Client: What is the target, and where does the antibody sit on it?

Consultant: It is a NUDIX domain-containing protein from Streptomyces. The site spans helices, strands and loops, with many arginines and histidines among aromatic and aliphatic side chains.

Client: Here is the target sequence: MRAPGHPLTAALLLRDTAGRVLLLHPRDRTYWQLPGGLVEANESPRAAARREAREETGLDIEPGPLHVVEWVPARTAGRRGRLAFVFTAPTLTAGQIAGIRLQPEEIDAYQLVPPSRAHVLLHPRIAARLRRGPYYREAPFPERTHS

And here is the starting antibody Fv: VH: QVQLPESGPRLVKPSETLSLTCSVSGESISSGDSIWTWIRQHPGKGLEWIGNIQIGVSPKYSPSLKTRLTISIDTSKNQFYLRLNSATAADTAVYYCARAGPAIPRGGIVPYKMDVWGQGTTVTVSS VL: DIVMTQSPLSLPVTPGEPASISCRSSQSVEDIDGDDYLDWYLQKPGQSPQLLIYLASIRFSGVPDRFSGSGSGTYFTLKISRVEAEDVGVYYCMQSLLTPNTFGQGTKVEIK

Predicted complex (target, then binder):
Amino acid sequence: MRAPGHPLTAALLLRDTAGRVLLLHPRDRTYWQLPGGLVEANESPRAAARREAREETGLDIEPGPLHVVEWVPARTAGRRGRLAFVFTAPTLTAGQIAGIRLQPEEIDAYQLVPPSRAHVLLHPRIAARLRRGPYYREAPFPERTHS
Amino acid sequence: QVQLPESGPRLVKPSETLSLTCSVSGESISSGDSIWTWIRQHPGKGLEWIGNIQIGVSPKYSPSLKTRLTISIDTSKNQFYLRLNSATAADTAVYYCARAGPAIPRGGIVPYKMDVWGQGTTVTVSS
Amino acid sequence: DIVMTQSPLSLPVTPGEPASISCRSSQSVEDIDGDDYLDWYLQKPGQSPQLLIYLASIRFSGVPDRFSGSGSGTYFTLKISRVEAEDVGVYYCMQSLLTPNTFGQGTKVEIK
Repeated sequence: MRAPGHPLTAALLLRDTAGRVLLLHPRDRTYWQLPGGLVEANESPRAAARREAREETGLDIEPGPLHVVEWVPARTAGRRGRLAFVFTAPTLTAGQIAGIRLQPEEIDAYQLVPPSRAHVLLHPRIAARLRRGPYYREAPFPERTHS
Repeated sequence: QVQLPESGPRLVKPSETLSLTCSVSGESISSGDSIWTWIRQHPGKGLEWIGNIQIGVSPKYSPSLKTRLTISIDTSKNQFYLRLNSATAADTAVYYCARAGPAIPRGGIVPYKMDVWGQGTTVTVSS
Repeated sequence: DIVMTQSPLSLPVTPGEPASISCRSSQSVEDIDGDDYLDWYLQKPGQSPQLLIYLASIRFSGVPDRFSGSGSGTYFTLKISRVEAEDVGVYYCMQSLLTPNTFGQGTKVEIK
């Protein structure tokens, strides 16, 4: 009998000197996102955050300390919960920002936005990850937000 | 309270450009908080998404209309527009504008959804 | 494009009885974080569409609790536990995961 496996995602929290957050707009999606994506086979979450940021923005950023790891429960029977990692990063320089080169087949825009704007543009679950708090968190189950 | 009245000519001749305006009140388009959408409904038929626009993002178009369709924003007037070139009788429909935007619920998740719709305007393409 | 298929297309109902509408997508409407980008709209006779349910199961503000949504991935259901006369109209599912967003054909609910 094998242990169950869970998908992992990893993202990078990139900020400028004014504390604005770098968001990317995926070409076909509704929400803005942090640079990031699915962790591949034999890849650490830290390595995935670095790779995804480079693929999506052209920036090769060594991830800093962990900001959060969040358990995201499965919404339906037969699906797997996942762990989502967000790493900090060194503050972006003006030169790094000027050098952003989007992967045009996947990303069609970027913005540097104040945190209050990031909370509007990101999916609420992702926006909640931006808050300071314990490193390990569990996302609420969606049906429990009904009143 | 956000409101989205549509306006524009109700009769368009074939081969001419169908042009519509959605006037937004109760929210500033320049905030970039919402996605501004055009939907149409042919007589006796269902709803068809035709495109949307968001500040900072290139407009998105239905593939069937992409070659003739332009969606644009004028933030100074707080309006967004639909232009459909080379109109034909097949473009006769009720046209709706809609907002896909976050609402601020008490204590919950606020995903984008088309929560505000205009009243619709009928456009007839006929000689 | 993701094709959305509703069943039934016509649904005559008796007031006070339950009703159920299904919606099937040609591919999953689930994003990487597990949310299903499936919304339900009602267009009452002579009116603009109005949002009922978003993210497959979340009732929009002001929508009565007799409406419920369920499902995941490629198959979704809207249920009305006890139909009222004001519930007549055409119900549409829509996916908003990918551009172009796409609607089902609509289900006409009417009192028999």

Consultant: All structures and outcomes here are computed predictions, and none has been confirmed by experiment. Antibody residues carry HC for heavy chain or LC for light chain, and unlabelled residues belong to the target. Numbering runs sequentially along each chain.

Client: Each candidate builds on the best design so far. The first changes HC Val57 to Leu and LC Ile58 to Ser.

Consultant: HC Val57 rests against His25 and Trp32, while LC Ile58 has no lasting contact. The pair is predicted to weaken binding, and no reliable pose emerges. Leucine may fit poorly where the shorter valine sits, but either mutation could be responsible.

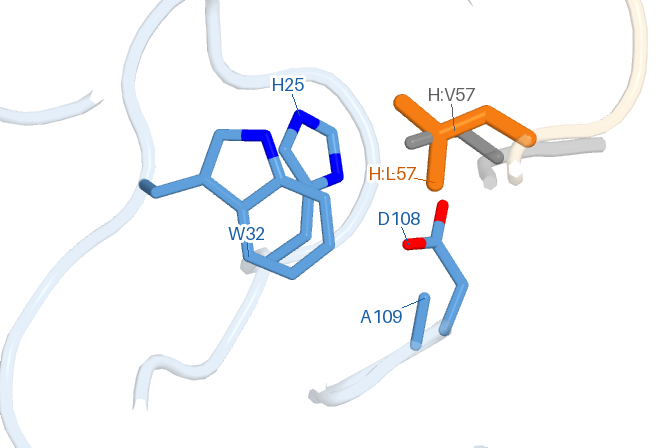
HC Val57 to Leu beside His25 and Trp32, with the old side chain gray, the new one orange and target residues blue. In every panel, a dashed line is a polar contact in that particular model; the text counts only contacts that most of the models share.

Client: What about HC Ile109 to Tyr with LC Asp33 to Arg?

Consultant: HC Ile109 lies against Pro124, and LC Asp33 forms a salt bridge with Arg129. Binding is predicted to weaken greatly, with the antibody's placement uncertain. A likely cause is the charge reversal, which would put a positive side chain among target arginines. The tyrosine's bulk may also matter.

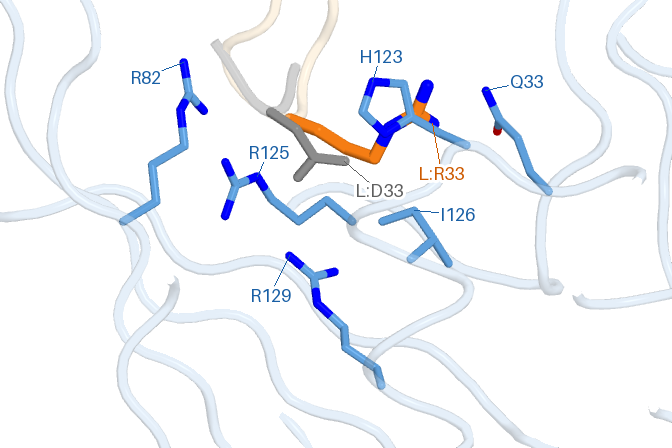
LC Asp33 to Arg, shown with Arg82, Arg125 and Arg129.

Client: Suppose we change HC Asp33 to Lys and LC Asp33 to Asn.

Consultant: HC Asp33 pairs with Arg117 and touches Val120, and LC Asp33 pairs with Arg129. This is predicted to weaken binding sharply and leaves no dependable pose. Neither replacement can form a salt bridge with arginine, and the lysine may repel Arg117.

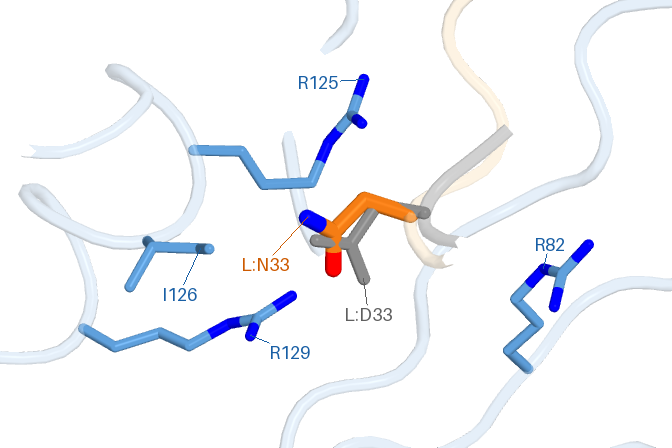
LC Asp33 to Asn near Arg125, Ile126 and Arg129.

Client: How do HC Tyr112 to Val and LC Leu97 to Ile fare?

Consultant: HC Tyr112 covers Thr30 and Tyr31, with a backbone hydrogen bond to Tyr31, and LC Leu97 leans on Arg29. Together they are predicted to weaken binding. The new contacts are uncertain, but valine probably cannot replace the ring's broad surface.

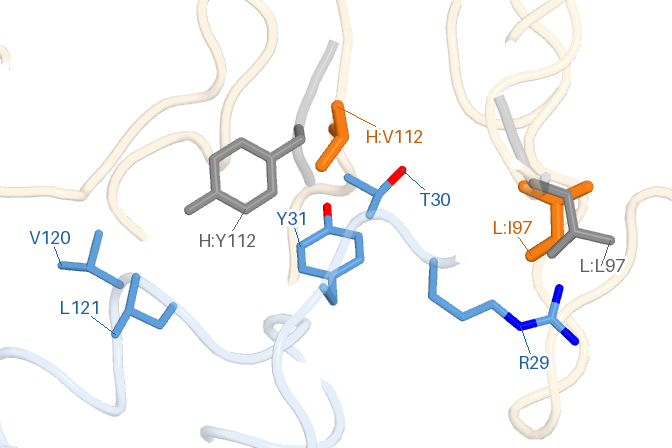
HC Tyr112 to Val and LC Leu97 to Ile, overlaid on the earlier pose with Arg29, Thr30 and Tyr31.

Client: And HC Lys60 to Arg with LC Asp36 to Tyr?

Consultant: HC Lys60 forms a salt bridge with Asp108 and hydrogen-bonds to the backbone of Arg27, close to that residue's positive charge. LC Asp36 has no regular partner. The candidate is predicted to weaken binding and has no clear pose. Arginine keeps the charge, so its larger head group, or the new tyrosine, may be the difficulty.

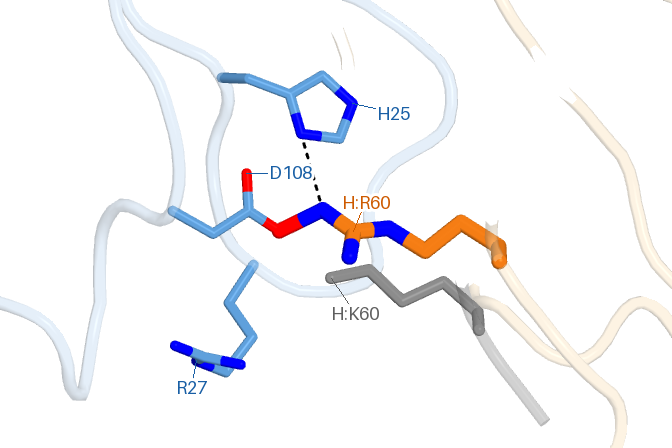
HC Lys60 to Arg among His25, Arg27 and Asp108.

Client: What happens with HC Pro111 to Trp and LC Ile58 to Tyr?

Consultant: HC Pro111 sits against Tyr31, and LC Ile58 has no stable contact. Predicted binding stays about the same, so neither is kept. The tryptophan meets His123 and Pro124, while the tyrosine just grazes Thr145. This looks like one packing contact traded for another.

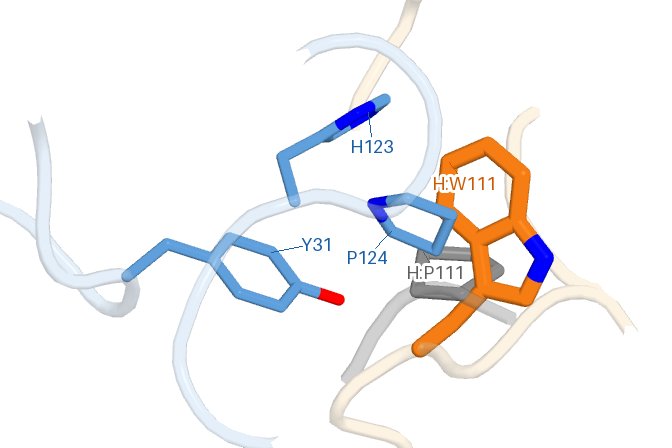
HC Pro111 to Trp with Tyr31, His123 and Pro124.

Client: Next is HC Lys60 to Tyr with LC Ile32 to Leu.

Consultant: HC Lys60 engages Asp108 and Arg27. LC Ile32 nestles against Thr9 and Leu38 and makes a backbone hydrogen bond to Arg82. These mutations are predicted to weaken binding severely, with no trustworthy pose. Losing the charge that pairs with Asp108 is a plausible cost, and leucine's different branching may add to it.

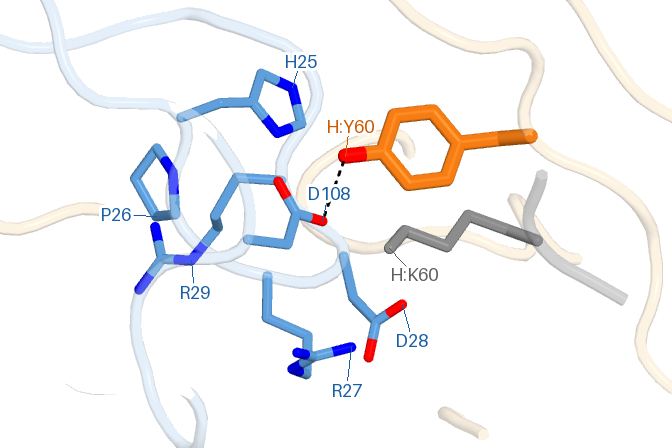
HC Lys60 to Tyr beside His25, Arg27 and Asp108.

Client: How about HC Ile55 to Leu and LC Ile32 to Met?

Consultant: HC Ile55 only brushes Trp32 and Gln111, whereas LC Ile32 fits against Thr9 and Leu38. Binding is predicted to weaken, and the pose is unresolved. Both replacements remain hydrophobic, which suggests that isoleucine's shape matters in at least one of these positions.

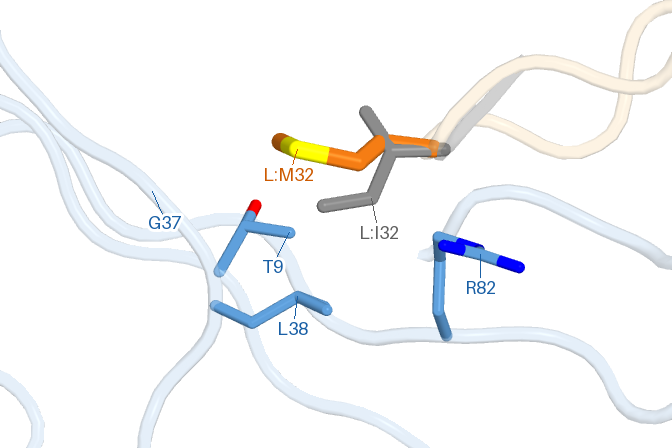
LC Ile32 to Met near Thr9, Leu38 and Arg82.

Client: What do LC Asp35 to Leu and LC Ile58 to Leu do?

Consultant: LC Asp35 hydrogen-bonds to His123 and forms a salt bridge with Arg125, while LC Ile58 lacks a steady partner. Binding is predicted to be essentially unchanged, so the starting design stays. LC Leu35 lies against His123 and Arg125, and LC Leu58 reaches Glu143. However, LC Ile32 leaves Leu38 and LC Leu97 leaves Arg29, so gains and losses may cancel.

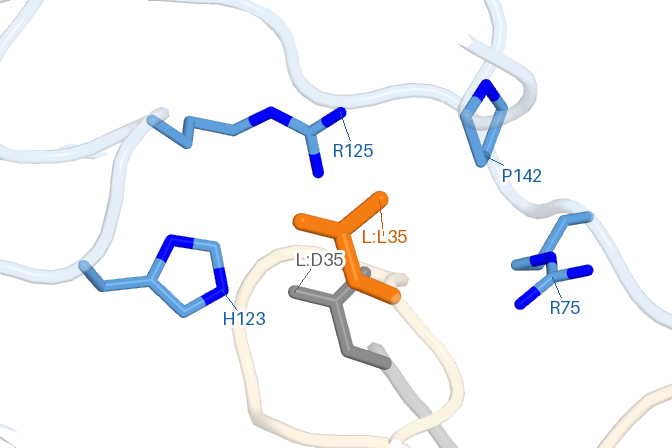
LC Asp35 to Leu with Arg75, His123 and Arg125.

Client: Consider HC Asp33 to Asn with LC Asp33 to Glu.

Consultant: HC Asp33 pairs with Arg117 and touches Val120, and LC Asp33 pairs with Arg129. This candidate is predicted to strengthen binding and becomes the best design so far. HC Asn33 keeps Val120 but gives up the salt bridge. LC Glu33 bridges to Arg125 as well as Arg129 and rests on Ile126. Glutamate's extra length probably carries the charge further into the arginine cluster, though its effect is not isolated.

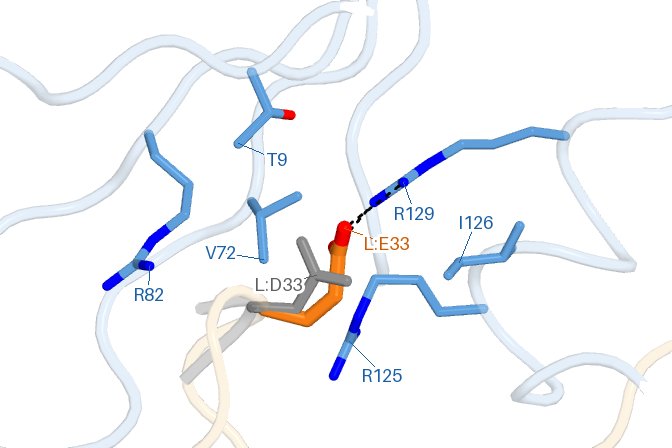
LC Asp33 to Glu among Arg82, Arg125, Ile126 and Arg129.

Client: From there, what about HC Pro105 to Tyr and HC Val110 to Asp?

Consultant: HC Pro105 has no persistent contact, and HC Val110 skims Tyr31 and Pro124. The pair is predicted to strengthen binding, and both carry forward. HC Tyr105 still has no partner and HC Asp110 only grazes Pro124, so their own contacts do not explain the gain. The antibody shifts, making backbone hydrogen bonds from HC Ile55 to Arg117 and from HC Gly56 to Gln111. Meanwhile HC Ser31 loses Arg117, HC Asn33 loses Val120 and HC Val57 loses His25.

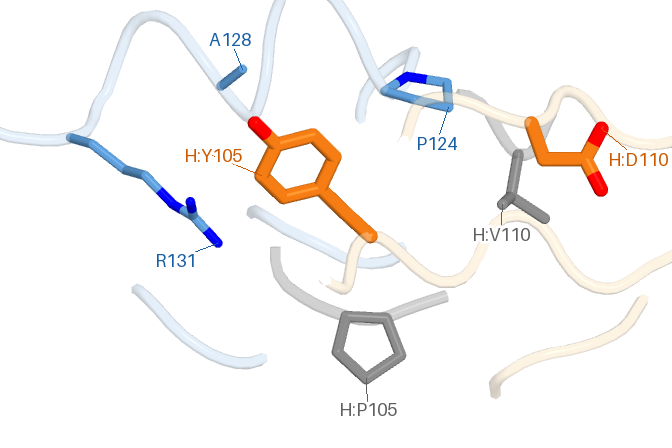
HC Val110 to Asp and HC Pro105 to Tyr, with Pro124, Ala128 and Arg131.

Client: And HC Ala103 to Ile with HC Tyr112 to Val?

Consultant: HC Ala103 has no steady contact. HC Tyr112 now packs against Tyr31, bonds to it through the backbone, and hydrogen-bonds to the backbone of Val120. Binding is predicted to weaken greatly, with no credible pose. Both candidates carrying HC Val112 fare poorly, which points to a need for the tyrosine, although neither changes it alone.

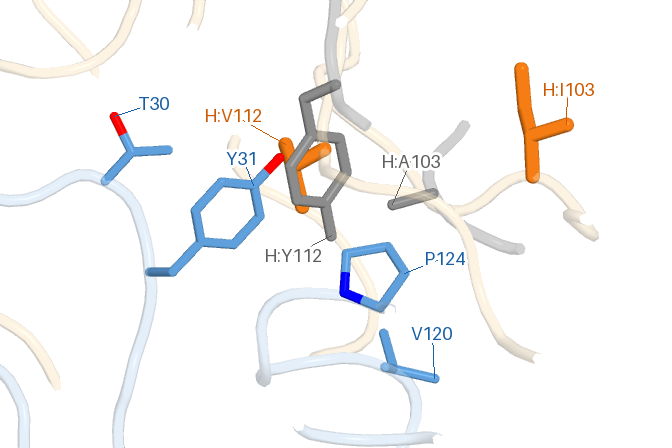
HC Tyr112 to Val and HC Ala103 to Ile, with Thr30, Tyr31 and Val120.

Client: What comes of HC Gly56 to His and LC Leu98 to Gln?

Consultant: HC Gly56 makes its backbone bond to Gln111, and LC Leu98 lies across Asp28 and Arg29. These are predicted to weaken binding substantially. HC His56 merely brushes Arg117, LC Gln98 retains only Asp28, and HC Ile55 loses its bond to Arg117. Replacing glycine may disturb that loop, and polar glutamine may pack less well than leucine.

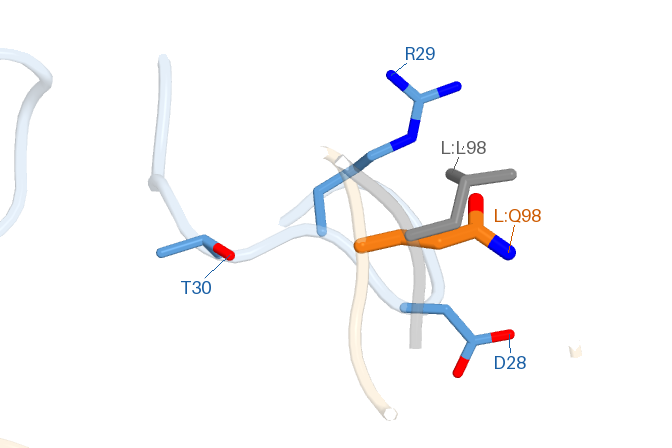
LC Leu98 to Gln beside Asp28, Arg29 and Thr30.

Client: How does LC Val29 to Leu with LC Leu55 to Trp compare?

Consultant: LC Val29 has no regular contact, and LC Leu55 just reaches Arg75. This is predicted to strengthen binding greatly, making it the best design so far. LC Trp55 settles against His123 and Pro124, while LC Leu29 gains no partner. The pose moves, restoring HC Ser31 to Arg117, HC Asn33 to Val120 and HC Val57 to His25. The backbone bonds from HC Ile55 and HC Gly56 disappear, and HC Ile109 leaves Pro124. The broad indole against the histidine and proline rings probably helps, but LC Leu29 could contribute indirectly.

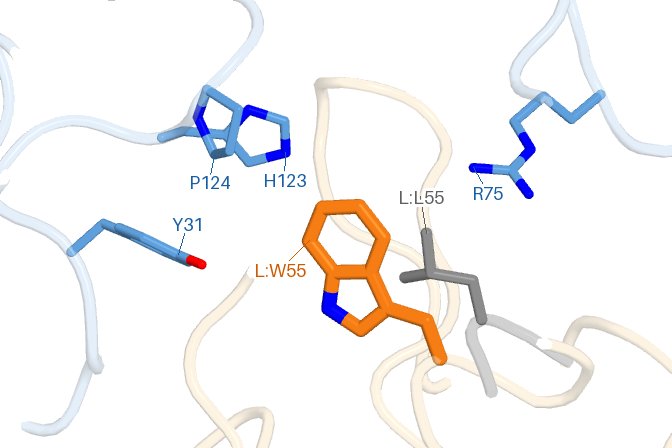
LC Leu55 to Trp with Tyr31, Arg75, His123 and Pro124.

Client: Then LC Phe60 to Trp and LC Leu98 to Ile?

Consultant: LC Phe60 has no lasting contact, and LC Leu98 touches Asp28 and Arg29. Predicted binding holds roughly level, and neither is adopted. LC Trp60 finds no partner, LC Ile98 keeps only Arg29, and LC Leu97 gains packing against Arg29, perhaps compensating.

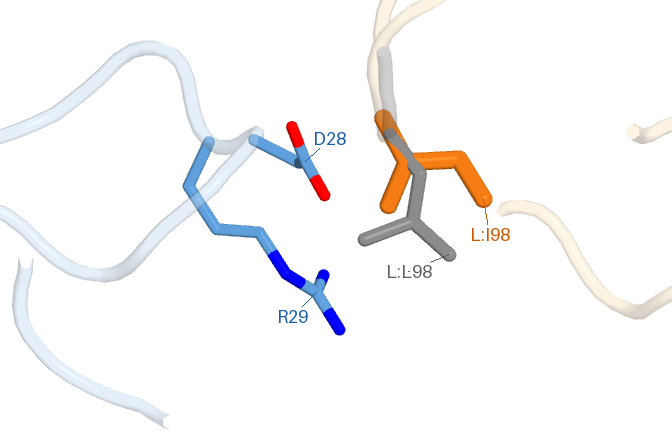
LC Leu98 to Ile beside Asp28 and Arg29.

Client: What about HC Gln54 to Val with LC Leu97 to Asn?

Consultant: HC Gln54 hydrogen-bonds to His25, while LC Leu97 lightly touches Asp28 and Arg29. The combination is predicted to weaken binding sharply. LC Asn97 gains a hydrogen bond to Arg29, but HC Val54 has no stable contact. In the shifted pose, HC Ser31 loses Arg117, and HC Ile109 moves from His119 to Pro124, Arg125 and Pro140. Losing the amide that reaches His25 may outweigh the new contacts.

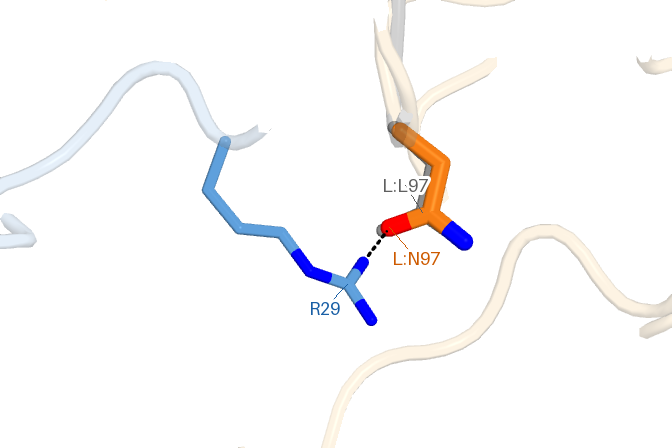
LC Leu97 to Asn next to Arg29.

Client: And HC Gly32 to Ser with LC Tyr37 to Trp?

Consultant: HC Gly32 skims Arg117 and Leu121, and LC Tyr37 rests on Tyr31. Binding is predicted to weaken, so both are dropped. HC Ser32 grazes Arg117, and LC Trp37 covers Thr30 and Tyr31. The antibody shifts and gains some contacts, but LC Glu33 loses its salt bridge to Arg125, HC Ser31 loses Arg117 and HC Ile109 loses Val120. The added bulk may displace more useful interactions.

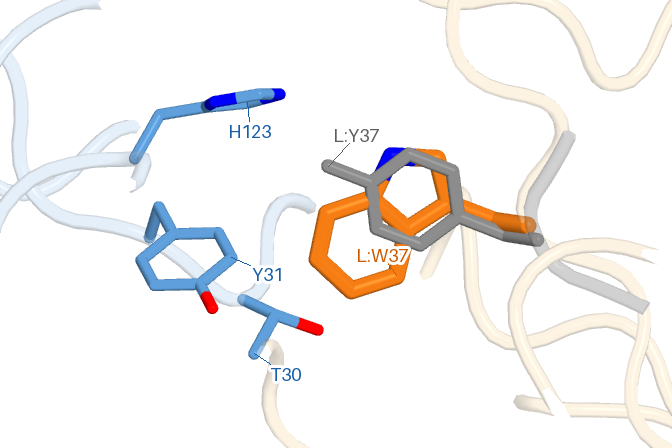
LC Tyr37 to Trp with Thr30, Tyr31 and His123.

Client: Which design is best overall?

Consultant: It combines HC Asp33 to Asn, HC Pro105 to Tyr, HC Val110 to Asp, LC Val29 to Leu, LC Asp33 to Glu and LC Leu55 to Trp. Together these are predicted to strengthen binding greatly over the start, with a confidently modelled interface.

Its sequence is: VH: QVQLPESGPRLVKPSETLSLTCSVSGESISSGNSIWTWIRQHPGKGLEWIGNIQIGVSPKYSPSLKTRLTISIDTSKNQFYLRLNSATAADTAVYYCARAGPAIYRGGIDPYKMDVWGQGTTVTVSS VL: DIVMTQSPLSLPVTPGEPASISCRSSQSLEDIEGDDYLDWYLQKPGQSPQLLIYWASIRFSGVPDRFSGSGSGTYFTLKISRVEAEDVGVYYCMQSLLTPNTFGQGTKVEIK

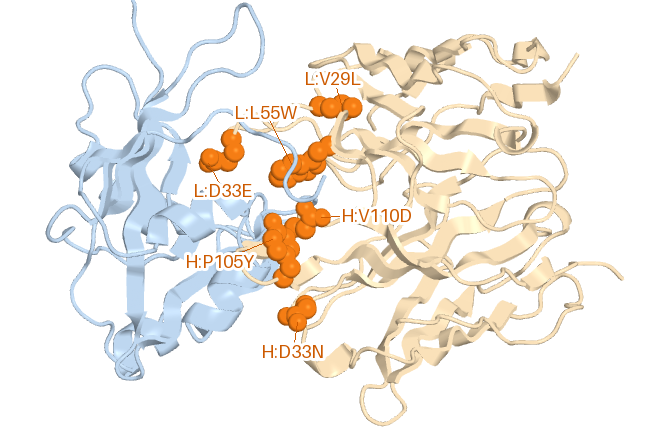
The whole final complex, with the target pale blue, the antibody pale orange and side chains that differ from the start as orange spheres.

Client: So what does this target want from a binder?

Consultant: The predictions favor acidic side chains facing its arginines. In the final design, LC Glu33 reaches Arg82, Arg125 and Arg129, while LC Glu30 pairs with Arg79. LC Asp35 pairs with Arg75, although leucine appears tolerated there in the starting design. They also favor aromatic packing, with LC Trp55 on His123 and Pro124, and HC Tyr112 and LC Tyr37 on Tyr31.

Around these, they favor keeping HC Lys60 for Asp108, the amide of HC Gln54 for His25, and branched hydrophobic residues at HC Val57, LC Ile32 and LC Leu98. They argue against removing or reversing the charge at LC position 33, shrinking HC Tyr112, or replacing HC Gly32 or HC Gly56. Because the mutations come in pairs, each preference is an inference. Overall, the predictions favor judging a new contact together with whatever it displaces elsewhere.